Antibody Fv variants against a bacterial DUF2087 domain-containing protein

The starting design is an antibody Fv whose loops sit against a lysine-rich surface of helices and loops on a bacterial DUF2087 domain-containing protein.

Starting design: VH: EVQLVESGGGLVQPGGSLRLSCAASGFTSPPLWENWVRQAPGKGLEWVGEIDNGLNSRTTHYAESVKGRFTISRDDSKNSLYLQMNSLKTEDTAVYYCARDEVVYVDGLGNFLGIDPWGQGTTVTVSS VL: DIVMTQTPLSLSVTPGQPASISCKSSQSLDEDGGFIDLNWVLQKPGQSPQRLIYEVSNRSSGVPDRFSGSGSGTDFTLKISRVEAEDVGVYYCMQDEDPLTFGQGTKLEIK

Target: MSKTPKIEYYLKDGKIETFPSKRKKIIIVLEYLITKFEMNKKYAEKEINEILNNNHLFDNPLLLRRELIDNKYLSRTSDGKAYWRI

Computed backbone of the complex, before any changes:
């Protein structure tokens, strides 16, 4: 009866266990991950990695950070010193 | 009640252009994925393209058969989706539907249930 | 692109009898794990398509329980346990694993 949120297929105990390869499914995961970041806040790269590490189980924060940037959920300075939620 | 209404179809010669509109009403949430799908006379459904509305700079994707000739855009103030069709060919003759991916929020998380609803369609005829 | 192949392309069914429609994909739809974005839509005569089944087997609101979907990998099936007159139209399977593609459609008629 109750509909299961699609993100739940990718979570274990609230953390991303599996990262999909198909674009629409990737967007589902990124929409969930961006909720872990505040609007109107600047982050150092280490802070981004800490948030991502607290929210996934496969030890690949670089992948997640790159996907968030490439899909326009985060932006950054060219030298990588500051990141922010779009 | 939620509704999608397409408009802008008509008769056009090969090489011509048309702009289709899809007006949305009755929705309580902004769209996340919106699609154009077409159906040639007596034929099945064919995906034309999509727009991903979950990004600040909207991302579009197109079927190979229309890439470079068709452009999808959206106007939030009019809650309308557009399809600009250029360099039209006779094989572009079809009924054009807009359709949304259904989104239901459970505990603040979006749940996407496949494409529903569909509009009623607008007819494009490309003929000399 | 993932090619979706439906069989049969046409069905003529006596009311009250069952019907079954097969949909095969050119590649597996469950490679990522998680959910399988395989849907069935019905286009009744003179109408727009409407969703019947999402995620292989979940009925949309208002869809009678005589409709059921099943399958995994590359093989999917829509079944109607007892066909009624209101079931006439064209049934499409569709997948949304980038890009969205449709089967050719199966026309169901009453005998």
């Amino acid at each position: 009866m109750s509909k299961t949120p699609k993100i739940e297929y990718y979570l274990k105990d609230g953390k991303i266990e599996t990262f999909p390869s198909k674009r629409k499914k990737i967007i589902i995961v990124l929409e969930y991950l961006i909720t872990k970041f505040e609007m109107n806040k600047k982050y150092a790269e280490k802070e981004i990695n800490e948030i991502l590490n607290n929210n996934h189980l496969f030890d690949n924060p670089l992948l997640l950070r790159r996907e968030l940037i490439d899909n326009k959920y985060l932006s950054r300075t060219s030298d990588g010193k500051a990141y922010w939620r779009i | 009640e939620v509704q999608l209404v397409e408009s802008g179809g008509g008769l056009v010669q090969p090489g011509g252009s048309l702009r289709l509109s899809c007006a949305a009403s009755g929705f309580t949430s902004p769209p996340l994925w919106e699609n154009w799908v077409r159906q040639a006379p007596g034929k099945g459904l064919e995906w034309v393209g999509e727009i991903d509305n979950g990004l600040n700079s909207r991302t579009t994707h197109y079927a190979e058969s229309v890439k470079g000739r068709f452009t999808i855009s959206r106007d939030d103030s009019k809650n309308s989706l557009y399809l600009q069709m250029n360099s039209l060919k006779t094989e572009d003759t079809a009924v054009y539907y807009c359709a949304r991916d259904e989104v239901v929020y459970v505990d603040g998380l979006g749940n996407f249930l496949g494409i529903d609803p569909w509009g009623q369609g607008t007819t494009v005829t490309v003929s000399s | 692109d993932i090619v979706m192949t439906q069989t049969p392309l046409s069905l003529s069914v006596t009311p009250g009898q069952p019907a079954s429609i097969s949909c095969k994909s050119s590649q597996s739809l469950d490679e990522d794990g998680g959910f399988i974005d395989l849907n069935w839509v019905l286009q009744k005569p003179g109408q727009s398509p409407q969703r019947l089944i999402y995620e292989v087997s979940n009925r949309s609101s208002g869809v009678p329980d005589r409709f059921s979907g099943s399958g995994s990998g590359t093989d999917f099936t829509l079944k109607i346990s007892r066909v009624e007159a209101e079931d006439v139209g064209v049934y499409y399977c569709m997948q949304d694993e980038d890009p969205l593609t449709f089967g050719q459609g199966t026309k169901l008629e009453i005998k």

Binder residues carry H: (heavy) or L: (light), target residues have no prefix, and numbering is sequential along each chain. Acidic binder side chains pair with Lys6, Arg23, Lys24 and Lys25, while H:Trp33, H:Phe112 and L:Phe35 cover the patch around Ile27 and Ile28.

All structures and binding changes here are computed predictions, not measurements. Each round mutates the incumbent, the best design so far, and its mutations carry forward only if the variant is favored.

1. What does H:W33F do in CDR-H1? It is predicted to be neutral. Phenylalanine rests against Lys24 and Ile27 as tryptophan does, suggesting that the smaller ring covers enough of this patch.

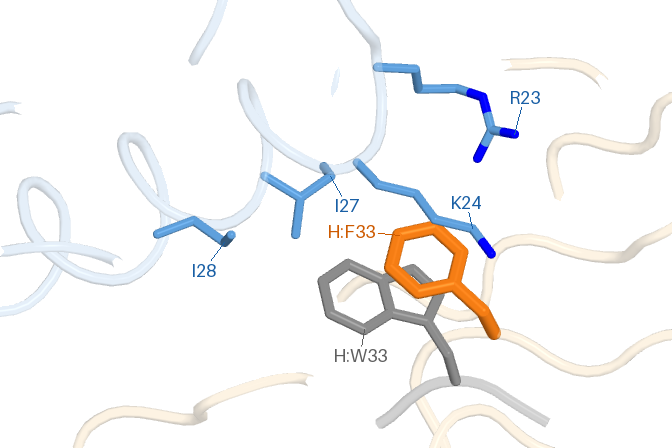
H:W33F is shown with Arg23, Lys24, Ile27 and Ile28, the old side chain gray, the new orange and target residues blue. The close-ups each come from a single predicted structure, whose polar contacts are dashed; some don't hold up in repeat predictions, and the text doesn't count them.

2. How does H:D52G/H:N56L/L:F35Y fare? The calculation is indifferent. Glycine gives up a salt bridge to Arg23, and H:Leu56 trades a hydrogen bond with the Ile86 backbone for contact with Ile27. L:Tyr35 keeps the phenylalanine's contacts and adds Tyr10, so gains and losses may cancel.

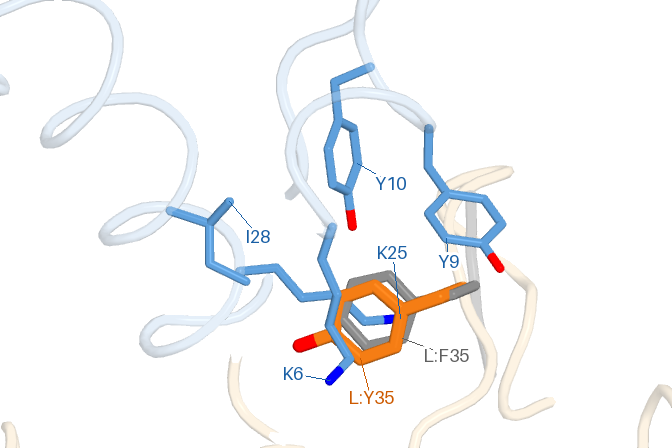
L:F35Y is shown with Lys6, Tyr9, Tyr10, Lys25 and Ile28.

3. What follows from H:G54H/H:G110L? The pair is favored by the calculation and enters the incumbent. Neither glycine has a lasting target contact. H:His54 in CDR-H2 lies against Ile27 and Tyr73 and hydrogen-bonds to Glu31 and Tyr73, while H:Leu110 in CDR-H3 meets Glu31. Filling empty space probably helps, though neither mutation can be credited separately.

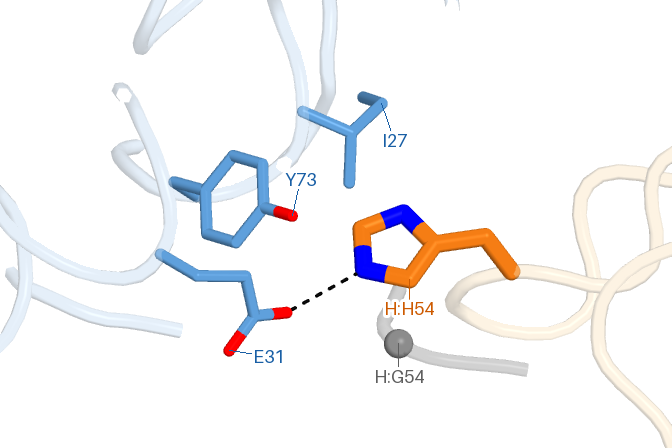
H:G54H is shown with Ile27, Glu31 and Tyr73.

4. How does H:N111H/L:F35Y compare? It is predicted to be deleterious. Histidine stays against Pro5 but loses the asparagine's hydrogen bond to the Lys6 backbone, and L:Tyr35 keeps the old contacts except Tyr10. Since L:F35Y is part of a neutral set in round 2, the histidine is the likelier cause.

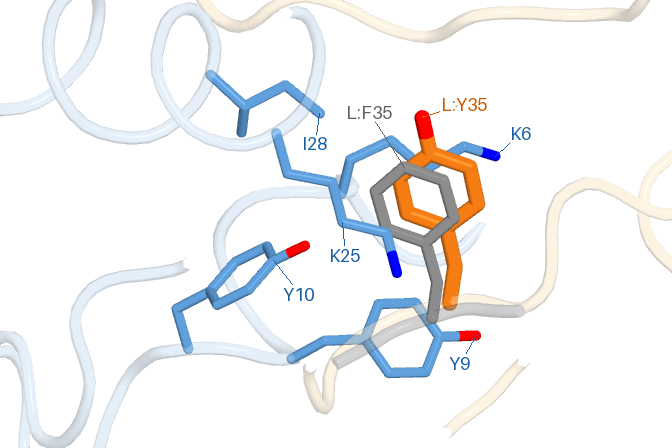
L:F35Y appears with Lys6, Tyr9, Tyr10, Lys25 and Ile28.

5. What is the effect of H:L109Y? It is predicted to be beneficial and is carried forward. Leucine reaches only Tyr32, whereas tyrosine also spans Pro5 and Ile7. The broad ring plausibly buries more nonpolar surface, and the gain comes even though H:His54 loses its hydrogen bonds.

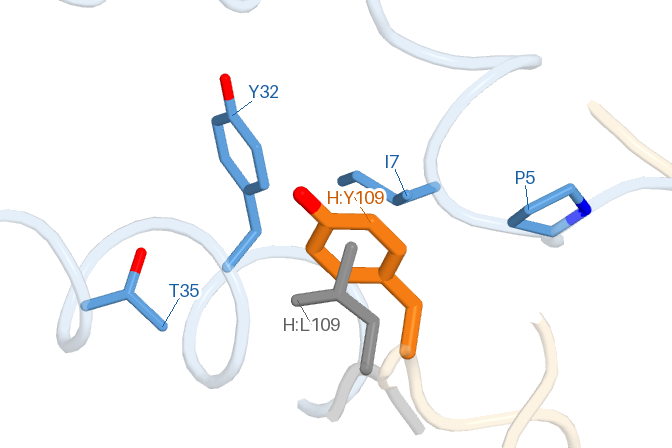
H:L109Y is shown with Pro5, Ile7, Tyr32 and Thr35.

6. What about H:W33F/H:N111D/L:E97D? The prediction is neutral. H:Phe33 retains Lys24 and Ile27 and adds Arg23, H:Asp111 preserves the hydrogen bond to the Lys6 backbone, and L:Asp97 still pairs with Lys25. Each replacement seems to conserve the chemistry its position uses.

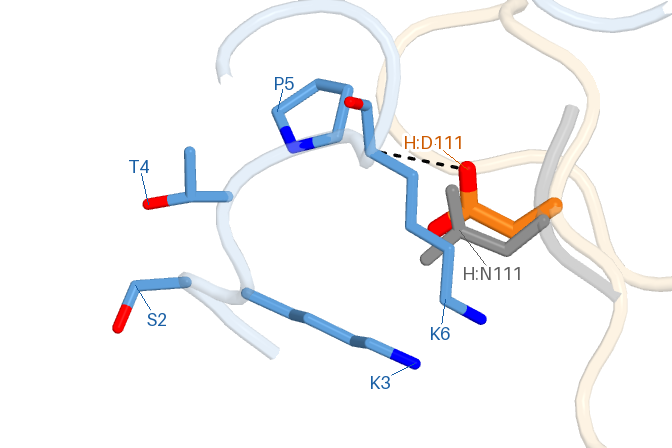
H:N111D is shown with target residues Ser2 through Lys6.

7. Where does H:S57E/L:E97W rank? The calculation disfavors it. Tryptophan keeps contact with Lys22 but cannot replace the glutamate's salt bridge to Lys25, and H:Glu57 only grazes Lys72, against which serine sits. The bridge from H:Glu50 to Arg23 also disappears. Lost charge pairing may be responsible, although L:Asp32 picks up Lys25.

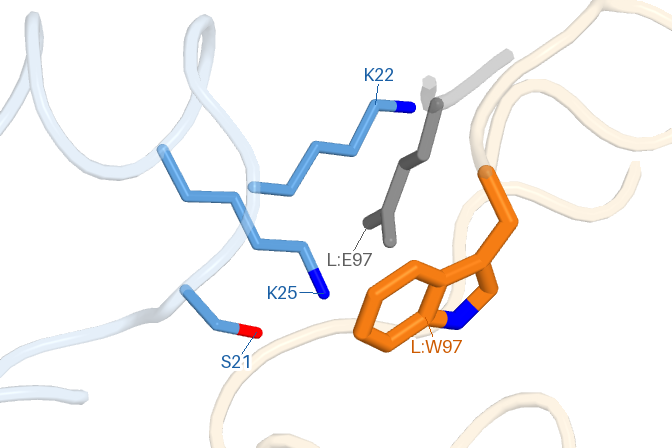
L:E97W is shown with Ser21, Lys22 and Lys25.

8. Does L:P99L in CDR-L3 change the prediction? It comes out neutral. Proline has no stable contact, and leucine merely brushes Arg23. That arginine gains a salt bridge from L:Asp96 but loses a hydrogen bond from L:Asp98 to its backbone, perhaps an even exchange.

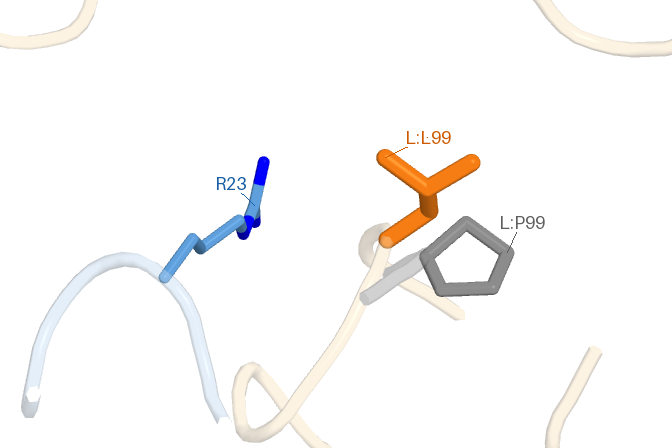
L:P99L is shown with Arg23.

9. What happens with H:N111H/L:G33H/L:Y54F? It is strongly disfavored by the calculation. H:His111 again loses the bond to the Lys6 backbone, and neighboring H:Val106 and H:Asp107 let go of Pro5. L:His33 skims Tyr9 instead of Tyr10 and Lys25, while L:Phe54 settles closer to Met1. The echo of round 4 implicates H:His111, though the light-chain mutations may add to the drop.

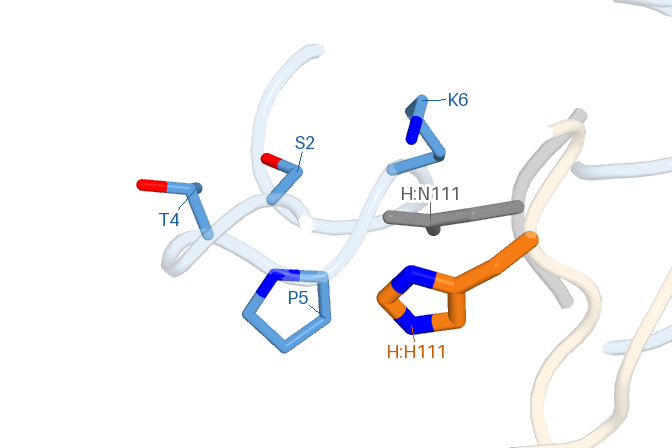
H:N111H is shown with Ser2, Thr4, Pro5 and Lys6.

10. How does H:E50Y/H:L113F turn out? It is predicted to be neutral. Tyrosine forfeits the salt bridge to Arg23, but H:Asp52 takes up that pairing, which may cushion the loss. H:Phe113 reaches Met1 and Lys6, where leucine makes no lasting contact.

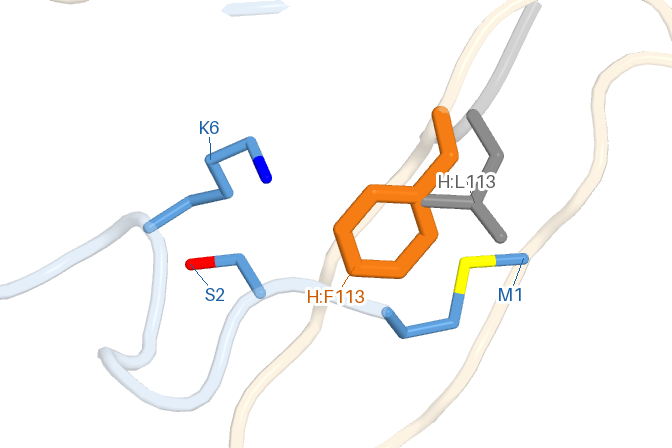
H:L113F is shown with Met1, Ser2 and Lys6.

11. What comes of H:D52A/H:L113Y/L:P99L? The calculation favors it, making it the incumbent. None of the replaced residues steadily touches the target, and neither does H:Ala52. H:Tyr113 now lies against Lys6 and L:Leu99 against Arg23, while H:Leu110 gains Ile27 and Ile28. Covering the hydrocarbon stems of basic side chains may help, but L:P99L alone is neutral in round 8, and credit stays with the set.

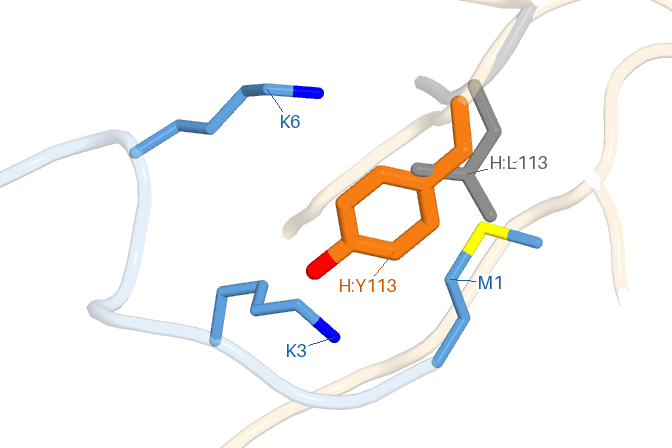
H:L113Y is shown with Met1, Lys3 and Lys6.

12. What does H:A52D/H:F112I do? Its predicted effect is neutral. Aspartate, like alanine, stays clear of the target. H:Ile112 loses a backbone hydrogen bond to Lys6 but still covers Lys24 and Ile28, suggesting that hydrophobic bulk suffices there without a ring.

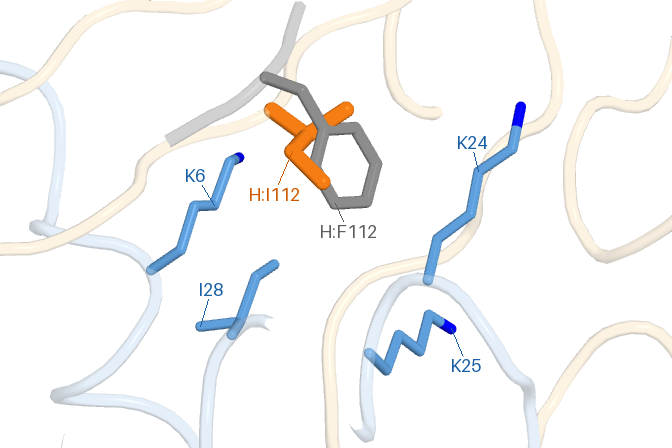
H:F112I is shown with Lys6, Lys24, Lys25 and Ile28.

13. How does H:W33F/L:D37L compare? It is neither favored nor disfavored. H:Phe33 holds Lys24 but this time leaves Ile27. L:Leu37 grazes Lys24 where aspartate has no persistent contact, so that position appears peripheral.

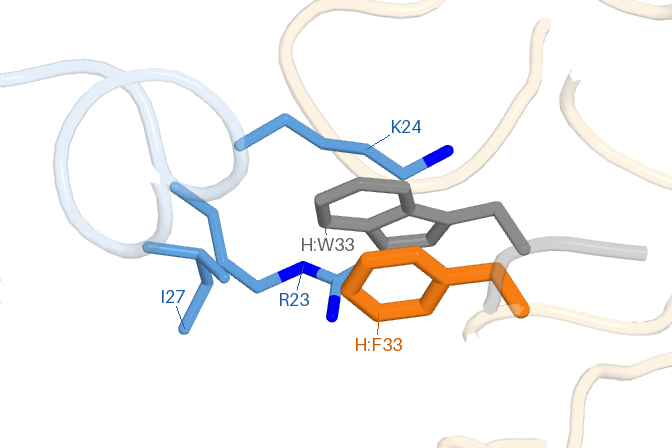
H:W33F is shown with Arg23, Lys24 and Ile27.

14. What about H:L55A/H:Y113L? The calculation rates it neutral. Alanine keeps the leucine's contact with Tyr73 and adds Lys72. H:Leu113 gives up Lys6 while H:Asn111 closes against it, so the tyrosine looks dispensable in this combination.

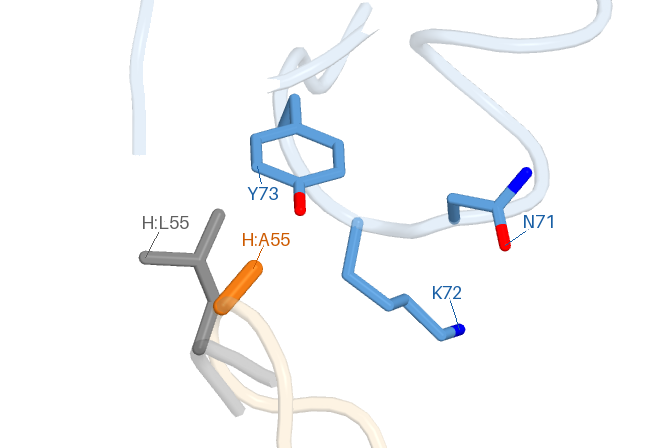
H:L55A is shown with Asn71, Lys72 and Tyr73.

15. Where does H:D101Y/H:V106Y land? It is predicted to be neutral. H:Tyr101 replaces a salt bridge to Lys24 with packing, and H:Glu50 pairs with that lysine instead, possibly compensating. H:Tyr106 only skims Lys3, much as valine skims Lys3 and Pro5.

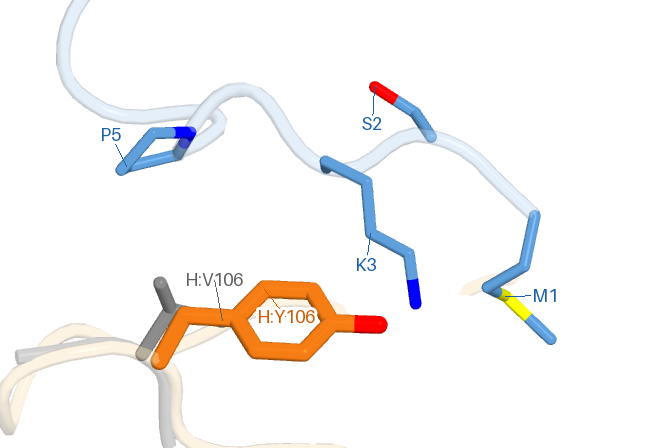
H:V106Y is shown with Met1, Ser2, Lys3 and Pro5.

16. What results from H:L55G/H:Y113L? The calculation shows no preference. Glycine exchanges packing against Tyr73 for a hydrogen bond from its own backbone, and H:Leu113 again leaves Lys6. H:Asn56 also bonds to the Lys72 backbone, so polar contacts may stand in for the lost bulk.

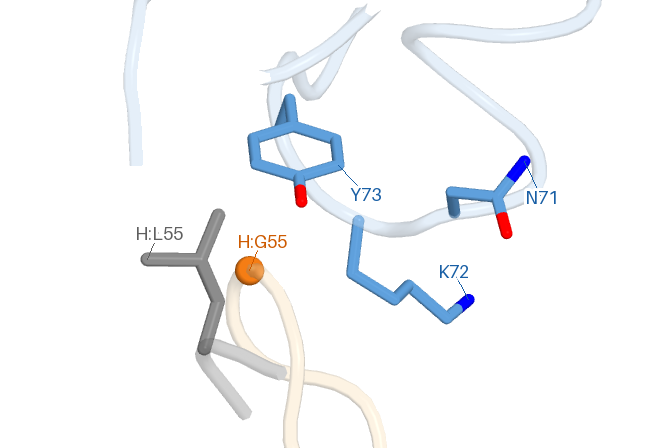
H:L55G is shown with Asn71, Lys72 and Tyr73.

17. How does H:N56L/H:L110V/L:D98E fare? It is predicted to be deleterious. H:Leu56 shifts a glancing contact from Ile86 to Ile27 and Asn71, and H:Val110 meets the same residues as leucine. L:Glu98 trades a backbone hydrogen bond to Arg23 for a salt bridge to Lys22, while L:Leu99 leaves Arg23. A disturbed CDR-L3 is plausible, but the contacts do not single out a cause.

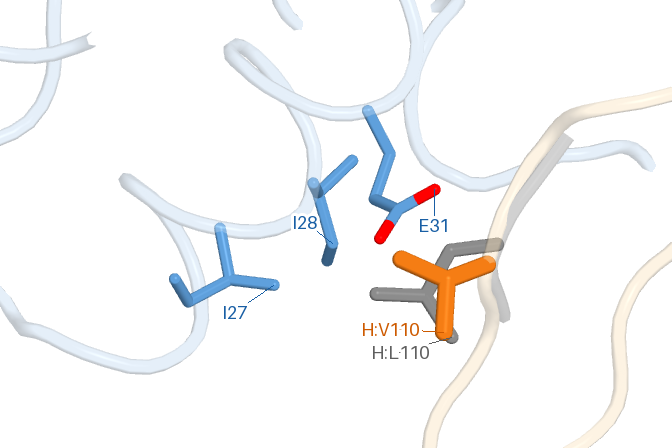
H:L110V is shown with Ile27, Ile28 and Glu31.

18. What is the effect of H:W33F/L:L99P? The pair is disfavored by the calculation. H:Phe33 keeps Lys24 and Ile27 and adds Arg23, but proline loses the leucine's contact with Arg23, and L:Asp96 loses its salt bridge there. With H:W33F tolerated elsewhere, proline is the likelier cause, although round 8 implies that any benefit of leucine depends on its surroundings.

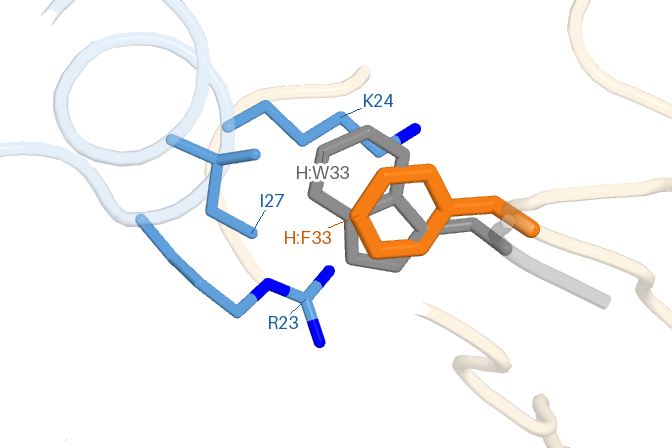
H:W33F appears with Arg23, Lys24 and Ile27.

The best design overall is the round 11 incumbent, carrying H:D52A/H:G54H/H:L109Y/H:G110L/H:L113Y/L:P99L. The calculation strongly favors it over the start, and its predicted interface is moderately confident.

Final design: VH: EVQLVESGGGLVQPGGSLRLSCAASGFTSPPLWENWVRQAPGKGLEWVGEIANHLNSRTTHYAESVKGRFTISRDDSKNSLYLQMNSLKTEDTAVYYCARDEVVYVDGYLNFYGIDPWGQGTTVTVSS VL: DIVMTQTPLSLSVTPGQPASISCKSSQSLDEDGGFIDLNWVLQKPGQSPQRLIYEVSNRSSGVPDRFSGSGSGTDFTLKISRVEAEDVGVYYCMQDEDLLTFGQGTKLEIK

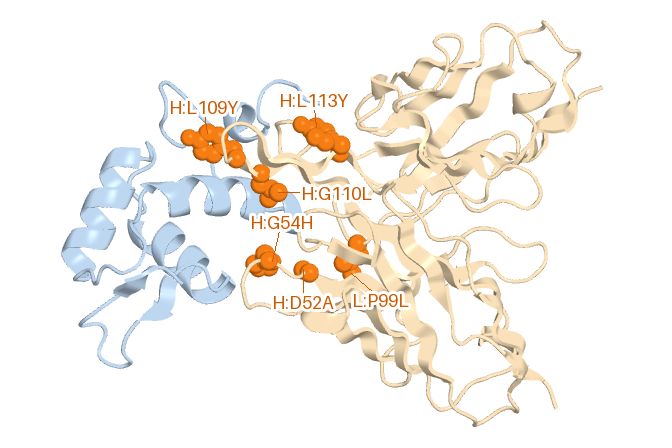
The final complex shows the target in pale blue, the binder in pale orange and side chains that differ from the start as orange spheres.

Against this target, the predictions favor broad packing beside an acidic surface. The clearest single preference is H:Tyr109, against Ile7 and Tyr32. H:His54 and H:Leu110 are favored together over glycines near Ile27, Glu31 and Tyr73, and H:Ala52, H:Tyr113 and L:Leu99 are favored as a set. Aromatic rings at H:33 and L:35 and a bulky hydrophobe at H:112 cover the helix from Lys24 to Ile28, while H:55 tolerates small residues.

The polar contacts come from a small hydrogen-bonding residue at H:111, asparagine or aspartate, at the Lys6 backbone, and from acids at H:50, H:101, L:32, L:55, L:96 and L:97 facing Lys6 and the stretch from Ser21 to Lys25. The acid at H:50 or H:101 seems replaceable when another takes over its partner. The predictions argue most against histidine at H:111, and more tentatively against tryptophan at L:97 and CDR-L3 changes that loosen the hold on Arg23, though each of these is disfavored only alongside other mutations.